# Mutating a minibinder against a Bradyrhizobium DUF6894 protein

The target is a DUF6894 domain-containing protein from Bradyrhizobium sp.

Target sequence: MPRYFFNVYHDRALIDDEGEELPDKHTAWKEATMTTGQMLQSMDGSFLPGTEWRLEVTDEFANPLYVIHVIAEKPR

Starting binder sequence: HKLSTLEILSIAALRTAGQIRHPEIRREALREARELIEEAERADEAGEDLDGYERALFRLMRKPQRIAEAVN

Co-folded model of the target and the binder:
């Protein structure tokens, strides 16, 4: 089963050194979106404007497959 | 106040462990999450490297049942 890695970048880089065996990249994408949702809910409104949060999915060969950017902005 | 990565991961790990439907698995997952958070908070106060604690909390928040299932 392929292995996928989920790296998080916020105030610092959180590099996934273990990874997760998943059947395909579609399943890895689902895990990425669920992880992102869980992180945002856990911030409980403390995701301030001007803040950036990023999750990157790679395969076992370090090829990037998906990136989710969460960017908060105050218009003007 | 801006939440750090450790704070976000700690809240997330407790949130996902608390959503486990099976009461015995839920209790074990919450216990392990609390112990890990306490260790991480002590390391943070001591200025120690948080990478290992944050990676463990990240895994727990995504798969809280795995830690409970690994217990015999």
């Amino acid at each position: 089963m392929p292995r996928y890695f989920f790296n998080v970048y916020h105030d610092r880089a959180l590099i996934d050194d273990e990874g997760e065996e998943l059947p395909d990249k579609h399943t890895a994408w689902k895990e990425a979106t669920m992880t992102t949702g869980q992180m945002l809910q856990s911030m409980d409104g403390s995701f301030l404007p001007g803040t950036e949060w990023r999750l990157e999915v790679t395969d076992e060969f370090a090829n990037p497959l998906y990136v989710i950017h969460v960017i908060a902005e105050k218009p003007r | 106040h801006k939440l750090s990565t450790l704070e976000i991961l700690s809240i997330a790990a407790l949130r996902t462990a608390g959503q486990i439907r099976h009461p015995e698995i839920r209790r074990e997952a919450l216990r392990e999450a609390r112990e890990l958070i306490e260790e991480a908070e002590r390391a943070d106060e001591a200025g120690e490297d948080l990478d290992g604690y944050e990676r463990a909390l990240f895994r727990l928040m995504r798969k809280p049942q795995r830690i409970a299932e690994a217990v015999n």

All structures and binding changes here come from computational modelling, and none is measured.

## H1N

What happens when H1N puts asparagine at the start of the binder's opening loop?

Result: The modelled interaction is about as strong as before, and the starting sequence remains the working design. Histidine only grazes target S46, and asparagine is similarly loose against S46 and L48. Elsewhere, binder R62 loses a hydrogen bond and K63 a salt bridge, with no evident net cost.

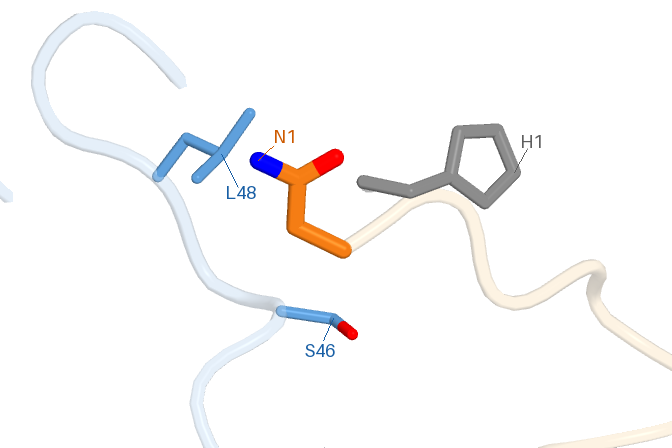
H1N beside target S46 and L48, with the old side chain in gray, the new one in orange and target residues in blue. Each close-up shows one of several predicted models, with close polar atoms joined by dashes; a bond that most other predictions lack is treated as absent in the text.

## T5Y

How does the binder respond to T5Y, which replaces a small polar side chain in helix 1 with an aromatic one?

Result: The modelled interaction gets stronger, and this variant becomes the working design. Threonine hydrogen-bonds to target D11. Tyrosine instead lies against target H10 and R12 and hydrogen-bonds to their backbone, while binder K2 picks up a salt bridge to D11. Covering more of this target loop may explain the gain, although contacts also shift elsewhere.

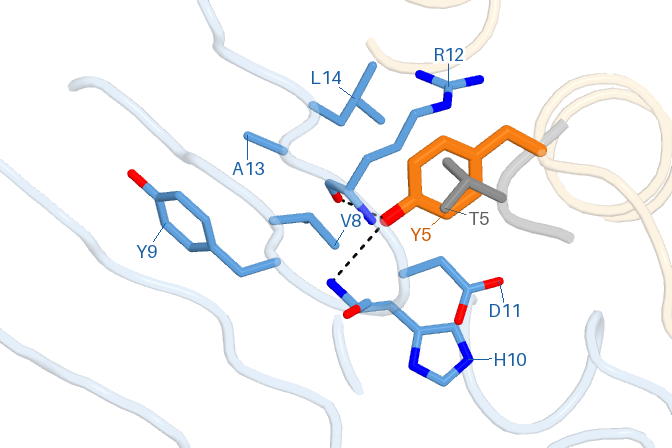
T5Y and the target stretch from V8 to L14, including H10, D11 and R12.

## I11K/K63E/P64F

What follows when I11K in helix 1 is combined with K63E and P64F in helix 3?

Result: The modelled interaction gets much stronger, and all three mutations enter the working design. Like isoleucine, K11 rests against target S42, but its positive tip also pairs with target D44. Binder positions 63 and 64 have no lasting contact before or after, though replacing a proline could make helix 3 more regular. On that helix, F58 now reaches target M39 and Q65 bonds to the backbone of target T35. No single mutation can be given the credit.

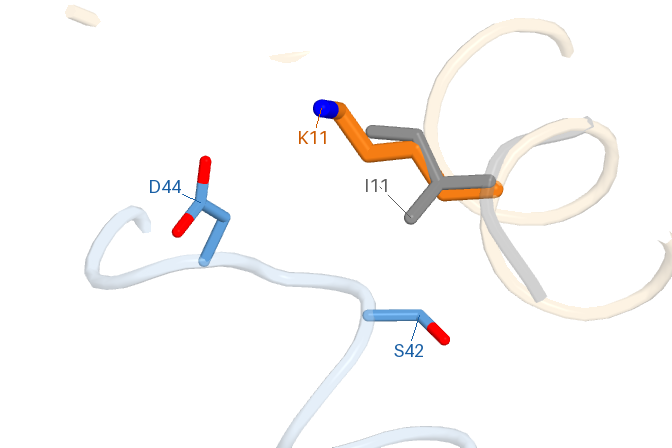
I11K with target S42 and D44.

## L9Q/A12V/R66K

How does the design fare with L9Q and A12V in helix 1, plus R66K in helix 3?

Result: This set is predicted to be very harmful and is dropped. Binder L9 sits against the hydrophobic target residues L14 and M39, which polar glutamine hardly reaches. A12 has a backbone hydrogen bond to target S42, whereas the larger valine presses against Q38, M39 and S42. K66 keeps arginine's salt bridge to target E20 but loses the one to E31. Poorer hydrophobic contact, crowding and lost charge pairing could each contribute.

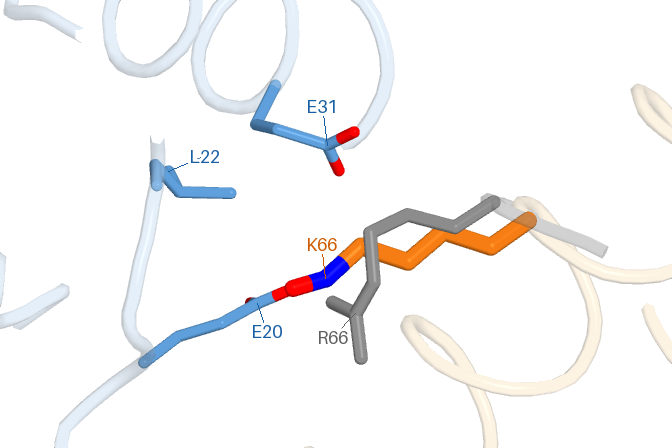
R66K with target E20, L22 and E31.

## I8R/F58M/M61F

What if I8R adds a charge to helix 1 while F58M and M61F exchange side chains along helix 3?

Result: Predicted binding is far weaker, so the working design stays. Beforehand, binder I8 touches target S42 and M43, F58 nestles among target F6, V8, L14, T35 and M39, and M61 meets target Q38 and M39. The variant cannot be placed reliably on the target, so its contacts are unknown. Adding a charge and moving a ring may spoil the fit to this largely hydrophobic surface.

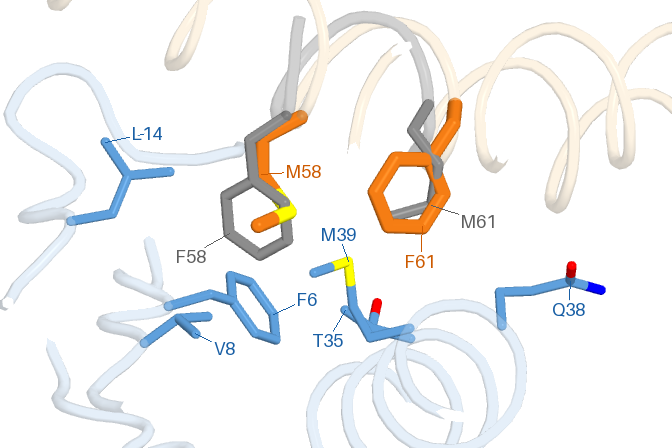
F58M and M61F with target F6, V8, L14, T35, Q38 and M39.

## R62T

What does R62T do by shortening a helix 3 side chain and removing its charge?

Result: The modelled interaction gets weaker, and arginine is retained. Binder R62 stretches along target F6, E31 and T35 and forms salt bridges with D16, E20 and E31. Threonine only touches E31. This acidic cluster appears to favor a long, positively charged partner, and threonine has neither property.

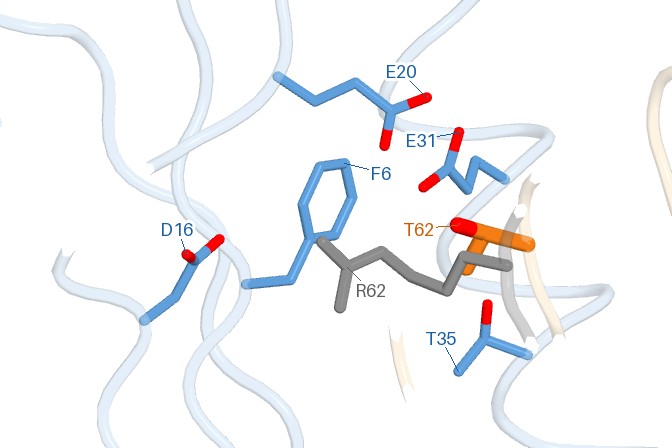
R62T with target F6, D16, E20, E31 and T35.

## E45A

What is the effect of E45A, which takes a negative charge off helix 2?

Result: The mutation is predicted to be harmless, but it brings no gain and is not kept. Neither glutamate nor alanine makes a lasting contact with the target here, which probably explains the indifference.

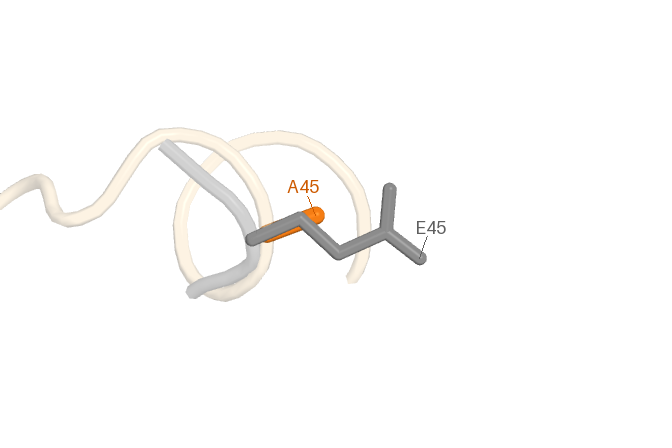
E45A, with no target residue near enough to draw.

## L30M

How does L30M, an exchange of hydrophobic side chains in helix 2, affect the design?

Result: Modelled binding is essentially unchanged, and leucine stays. Methionine is more flexible than the branched leucine, but neither engages the target steadily from this position.

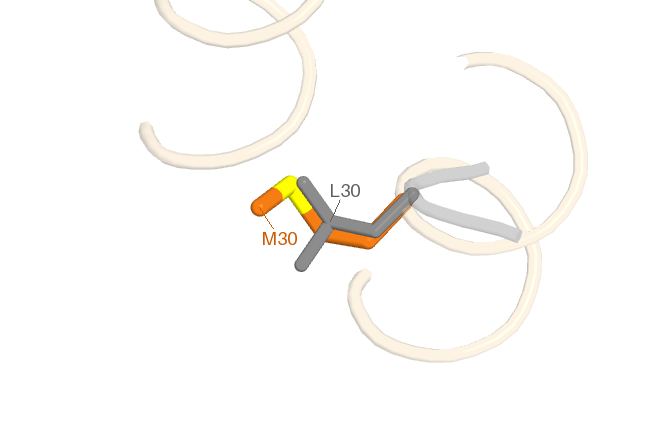
L30M, with no target residue within drawing distance.

## E54L/R59V/Q65M

What happens when E54L, R59V and Q65M make helix 3 more hydrophobic?

Result: Together they are predicted to be harmful, and the variant is set aside. Binder L54 still touches target R12 but cannot form glutamate's salt bridge. V59 only brushes target E18, with which arginine pairs. M65 lies against target M34, T35 and Q38, giving up glutamine's hydrogen bonds to T35. Nonpolar contact seems a poor substitute for these polar pairings, though the individual costs cannot be separated.

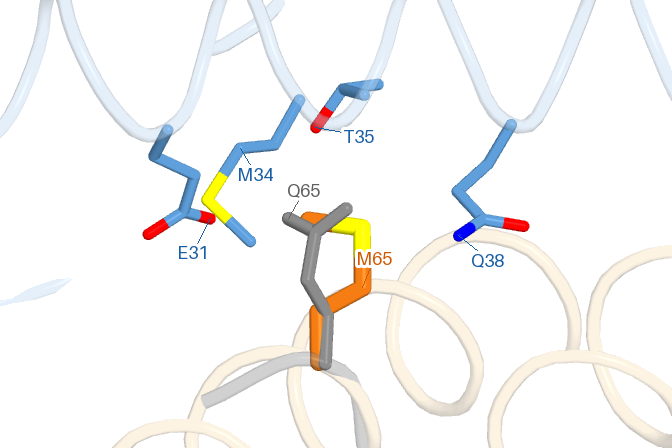
Q65M with target E31, M34, T35 and Q38.

## E54D/R55K/R62Y

How does the binder take two charge-preserving mutations in helix 3, E54D and R55K, together with R62Y?

Result: The modelled interaction gets much weaker, and none is carried forward. Binder D54 and K55 preserve the salt bridges to target R12 and D17, respectively. Y62 still touches target F6 and T35 and hydrogen-bonds to T35, but arginine's bridges to D16, E20 and E31 are gone. Given R62T, that lost charge is a likely contributor. Binder Q65 also loses its hydrogen bonds to target T35, and the other mutations may share the blame.

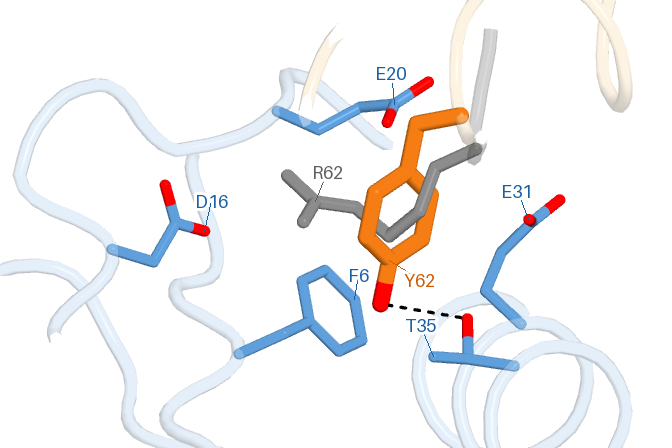
R62Y with target F6, D16, E20, E31 and T35.

## G52E

What comes of G52E, which gives a glycine position in helix 3 an acidic side chain?

Result: Predicted binding stays about level, and the working design keeps glycine. Glutamate generally suits a helix better, but neither residue holds a contact with the target, and any benefit to the helix does not show in the outcome.

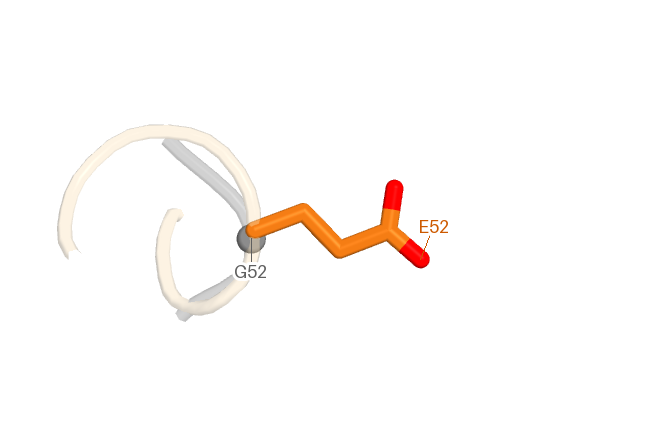
G52E, with no target residue close enough to appear.

## Y5M/K11I/F58Y

What if Y5M and the reversion K11I in helix 1 are joined by F58Y in helix 3?

Result: The combination is predicted to be harmless, without improving on the working design, and is not adopted. Binder M5 touches target R12 but lacks tyrosine's hydrogen bonds. I11 stays against target S42 and loses the bridge to D44. Y58 keeps most of phenylalanine's neighbors and adds a hydrogen bond to the backbone of target F6. Gains and losses may cancel, or each may be small. In this setting, at least, the bridge to target D44 is dispensable.

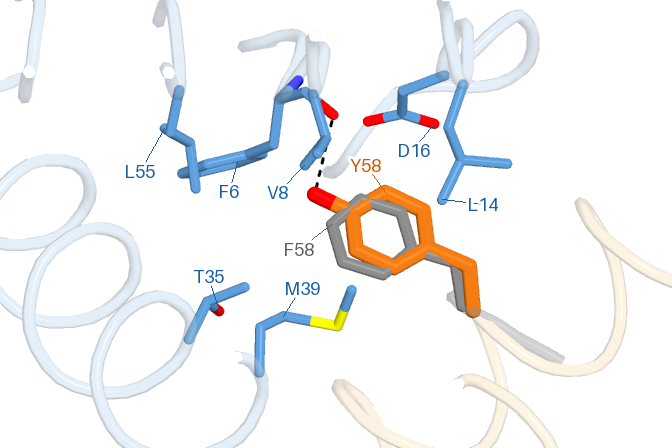
F58Y among target residues including F6, V8, L14, T35 and M39.

## Y53L

How does the design respond when Y53L replaces an aromatic ring in helix 3 with leucine?

Result: The modelled interaction holds steady, and tyrosine stays. Neither side chain keeps in touch with the target, even though neighboring binder E54 does. Adjacent residues in a helix point in different directions, so they can have quite different roles.

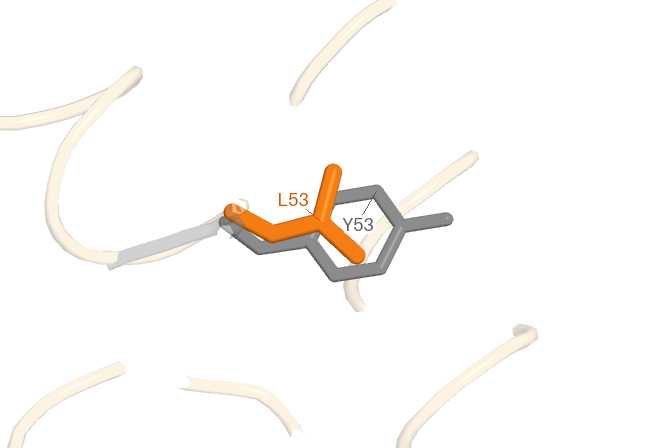
Y53L, with no target residue nearby to show.

## K11L/R62K/R66I

What do K11L in helix 1 and R62K and R66I in helix 3 do together?

Result: They make the modelled interaction far weaker and are discarded. Binder L11 touches target S42 but cannot pair with D44. K62 retains a salt bridge to target D16 while losing those to E20 and E31, and I66 loses its bridges to the same glutamates. Leaving those acids unpaired is a plausible cause. Arginine's broad charged group can span more partners than lysine's amine, although this variant does not test R62K alone.

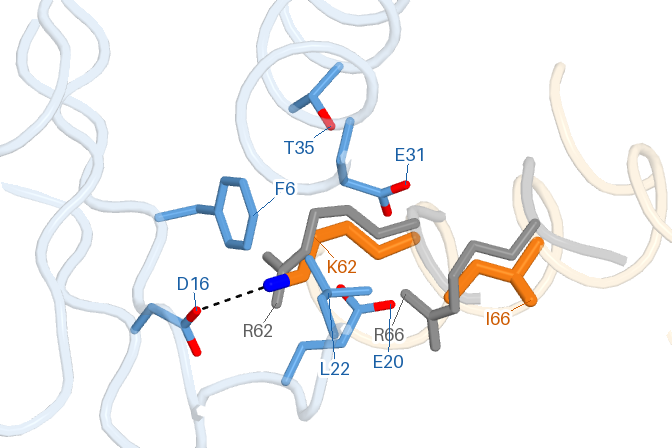
R62K and R66I with target F6, D16, E20, L22, E31 and T35.

## L9R/D51G/R59Y

Where does the design stand after L9R in helix 1, with D51G and R59Y in helix 3?

Result: The predicted effect is strongly harmful, and the working design is unchanged. In that design, binder L9 contacts target L14 and M39, D51 skims target R12, and R59 forms a salt bridge with target E18. The variant has no trustworthy bound arrangement, so any explanation rests on the old contacts. A charge at a hydrophobic patch, a lost salt bridge and a helix loosened by glycine are all candidates.

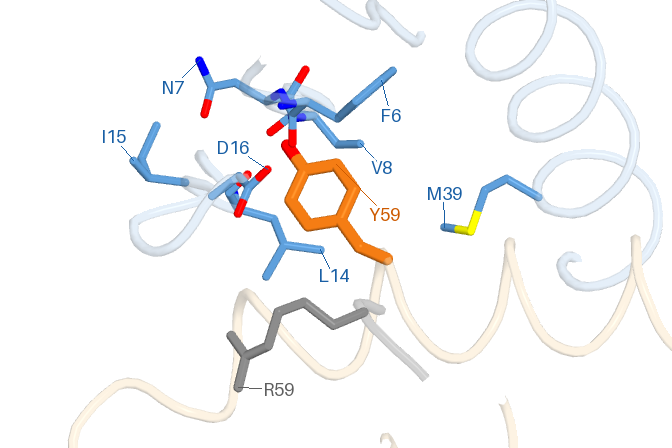
R59Y, with the variant overlaid on the earlier design's pose, near target residues including F6, V8, L14 and D16.

## A12Q

What happens when A12Q puts a longer, polar side chain in helix 1?

Result: The modelled interaction gets much weaker, so alanine remains. Binder A12 hydrogen-bonds through its backbone to target S42. Glutamine touches and hydrogen-bonds to target Q38 and S42, so its own contacts do not explain the drop. However, binder L3 loses contact with target M43, and binder K11 with target S42. The extra bulk may keep helix 1 from seating closely, a cost that new hydrogen bonds need not repay.

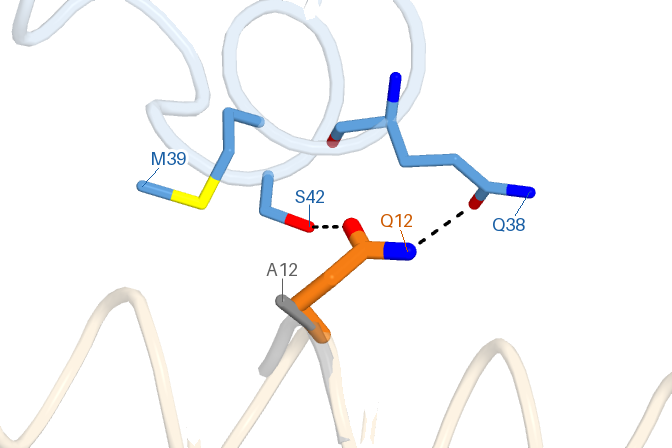
A12Q with target Q38, M39 and S42.

## K11R

What is the effect of K11R, which trades one positive side chain for another in helix 1?

Result: No appreciable change in binding is predicted, and lysine is kept. Arginine preserves both the contact with target S42 and the salt bridge to D44, and also leans against D44. The two residues appear to do the same job here.

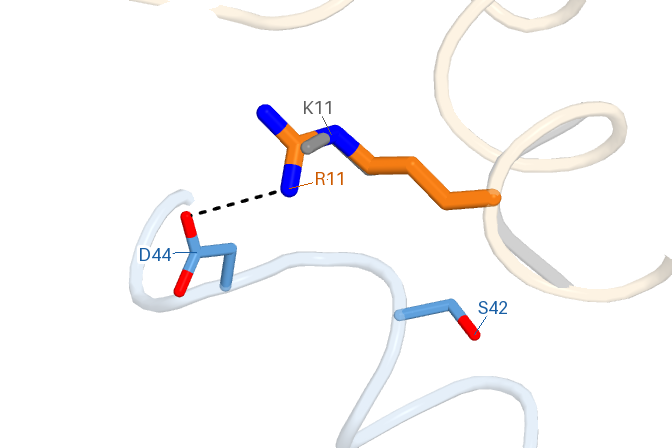
K11R with target S42 and D44.

## L9R

How does L9R in helix 1 fare on its own?

Result: It is predicted to be harmful, and leucine stays. Arginine still lies against target L14 and M39, but its charge probably suits these nonpolar residues poorly. Contacts also rearrange nearby: binder E54 and R55 now touch target L14, while binder F58 no longer does. The loss is smaller than with L9R/D51G/R59Y, suggesting that one or both of the other mutations add to that variant's cost.

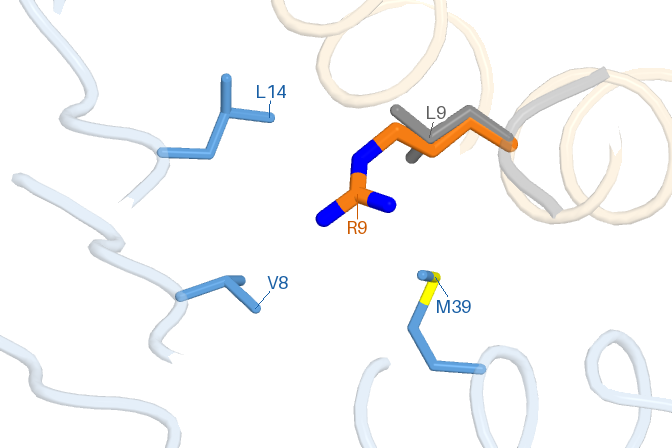
L9R with target V8, L14 and M39.

## T5Y/I11K/K63E/P64F and what the target wants

The best design carries T5Y/I11K/K63E/P64F, and its modelled interaction is much stronger than that of the starting binder, with a confidently predicted interface.

Final sequence: HKLSYLEILSKAALRTAGQIRHPEIRREALREARELIEEAERADEAGEDLDGYERALFRLMREFQRIAEAVN

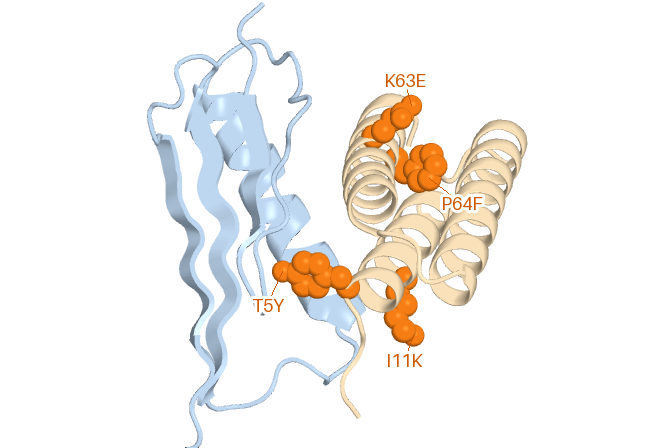
The whole final complex, with the target in pale blue, the binder in pale orange and side chains that differ from the start as orange spheres.

The predictions favor a hydrophobic center built from helices 1 and 3. Binder I8, L9, F58 and M61 cover target F6, V8, L14, M39 and M43. Leucine is preferred to arginine at position 9, and a small alanine to glutamine at 12. An aromatic ring appears suitable at 58, though it is varied only alongside other mutations. At position 5, tyrosine does better than threonine against the target's H10 to R12 loop.

Around that center, the predictions favor matched polar groups. Binder R62 and R66 serve the target's acidic cluster of D16, E20 and E31, with the clearest evidence for arginine at 62. Binder E54, R55 and R59 pair with target R12, D17 and E18, respectively, and binder Q65 hydrogen-bonds to target T35. Lysine or arginine at binder position 11 can pair with target D44, but that pairing is not shown to be essential, and the shares of binder E63 and F64 in the gain remain unresolved.

The changes to avoid, by these predictions, are added bulk at binder position 12, polar or charged residues in the hydrophobic center, and removal of the charges facing the acidic cluster. The mutations tried at binder positions 1, 30, 45, 52 and 53, at the fringe of the interface or outside it, leave modelled binding about where it is.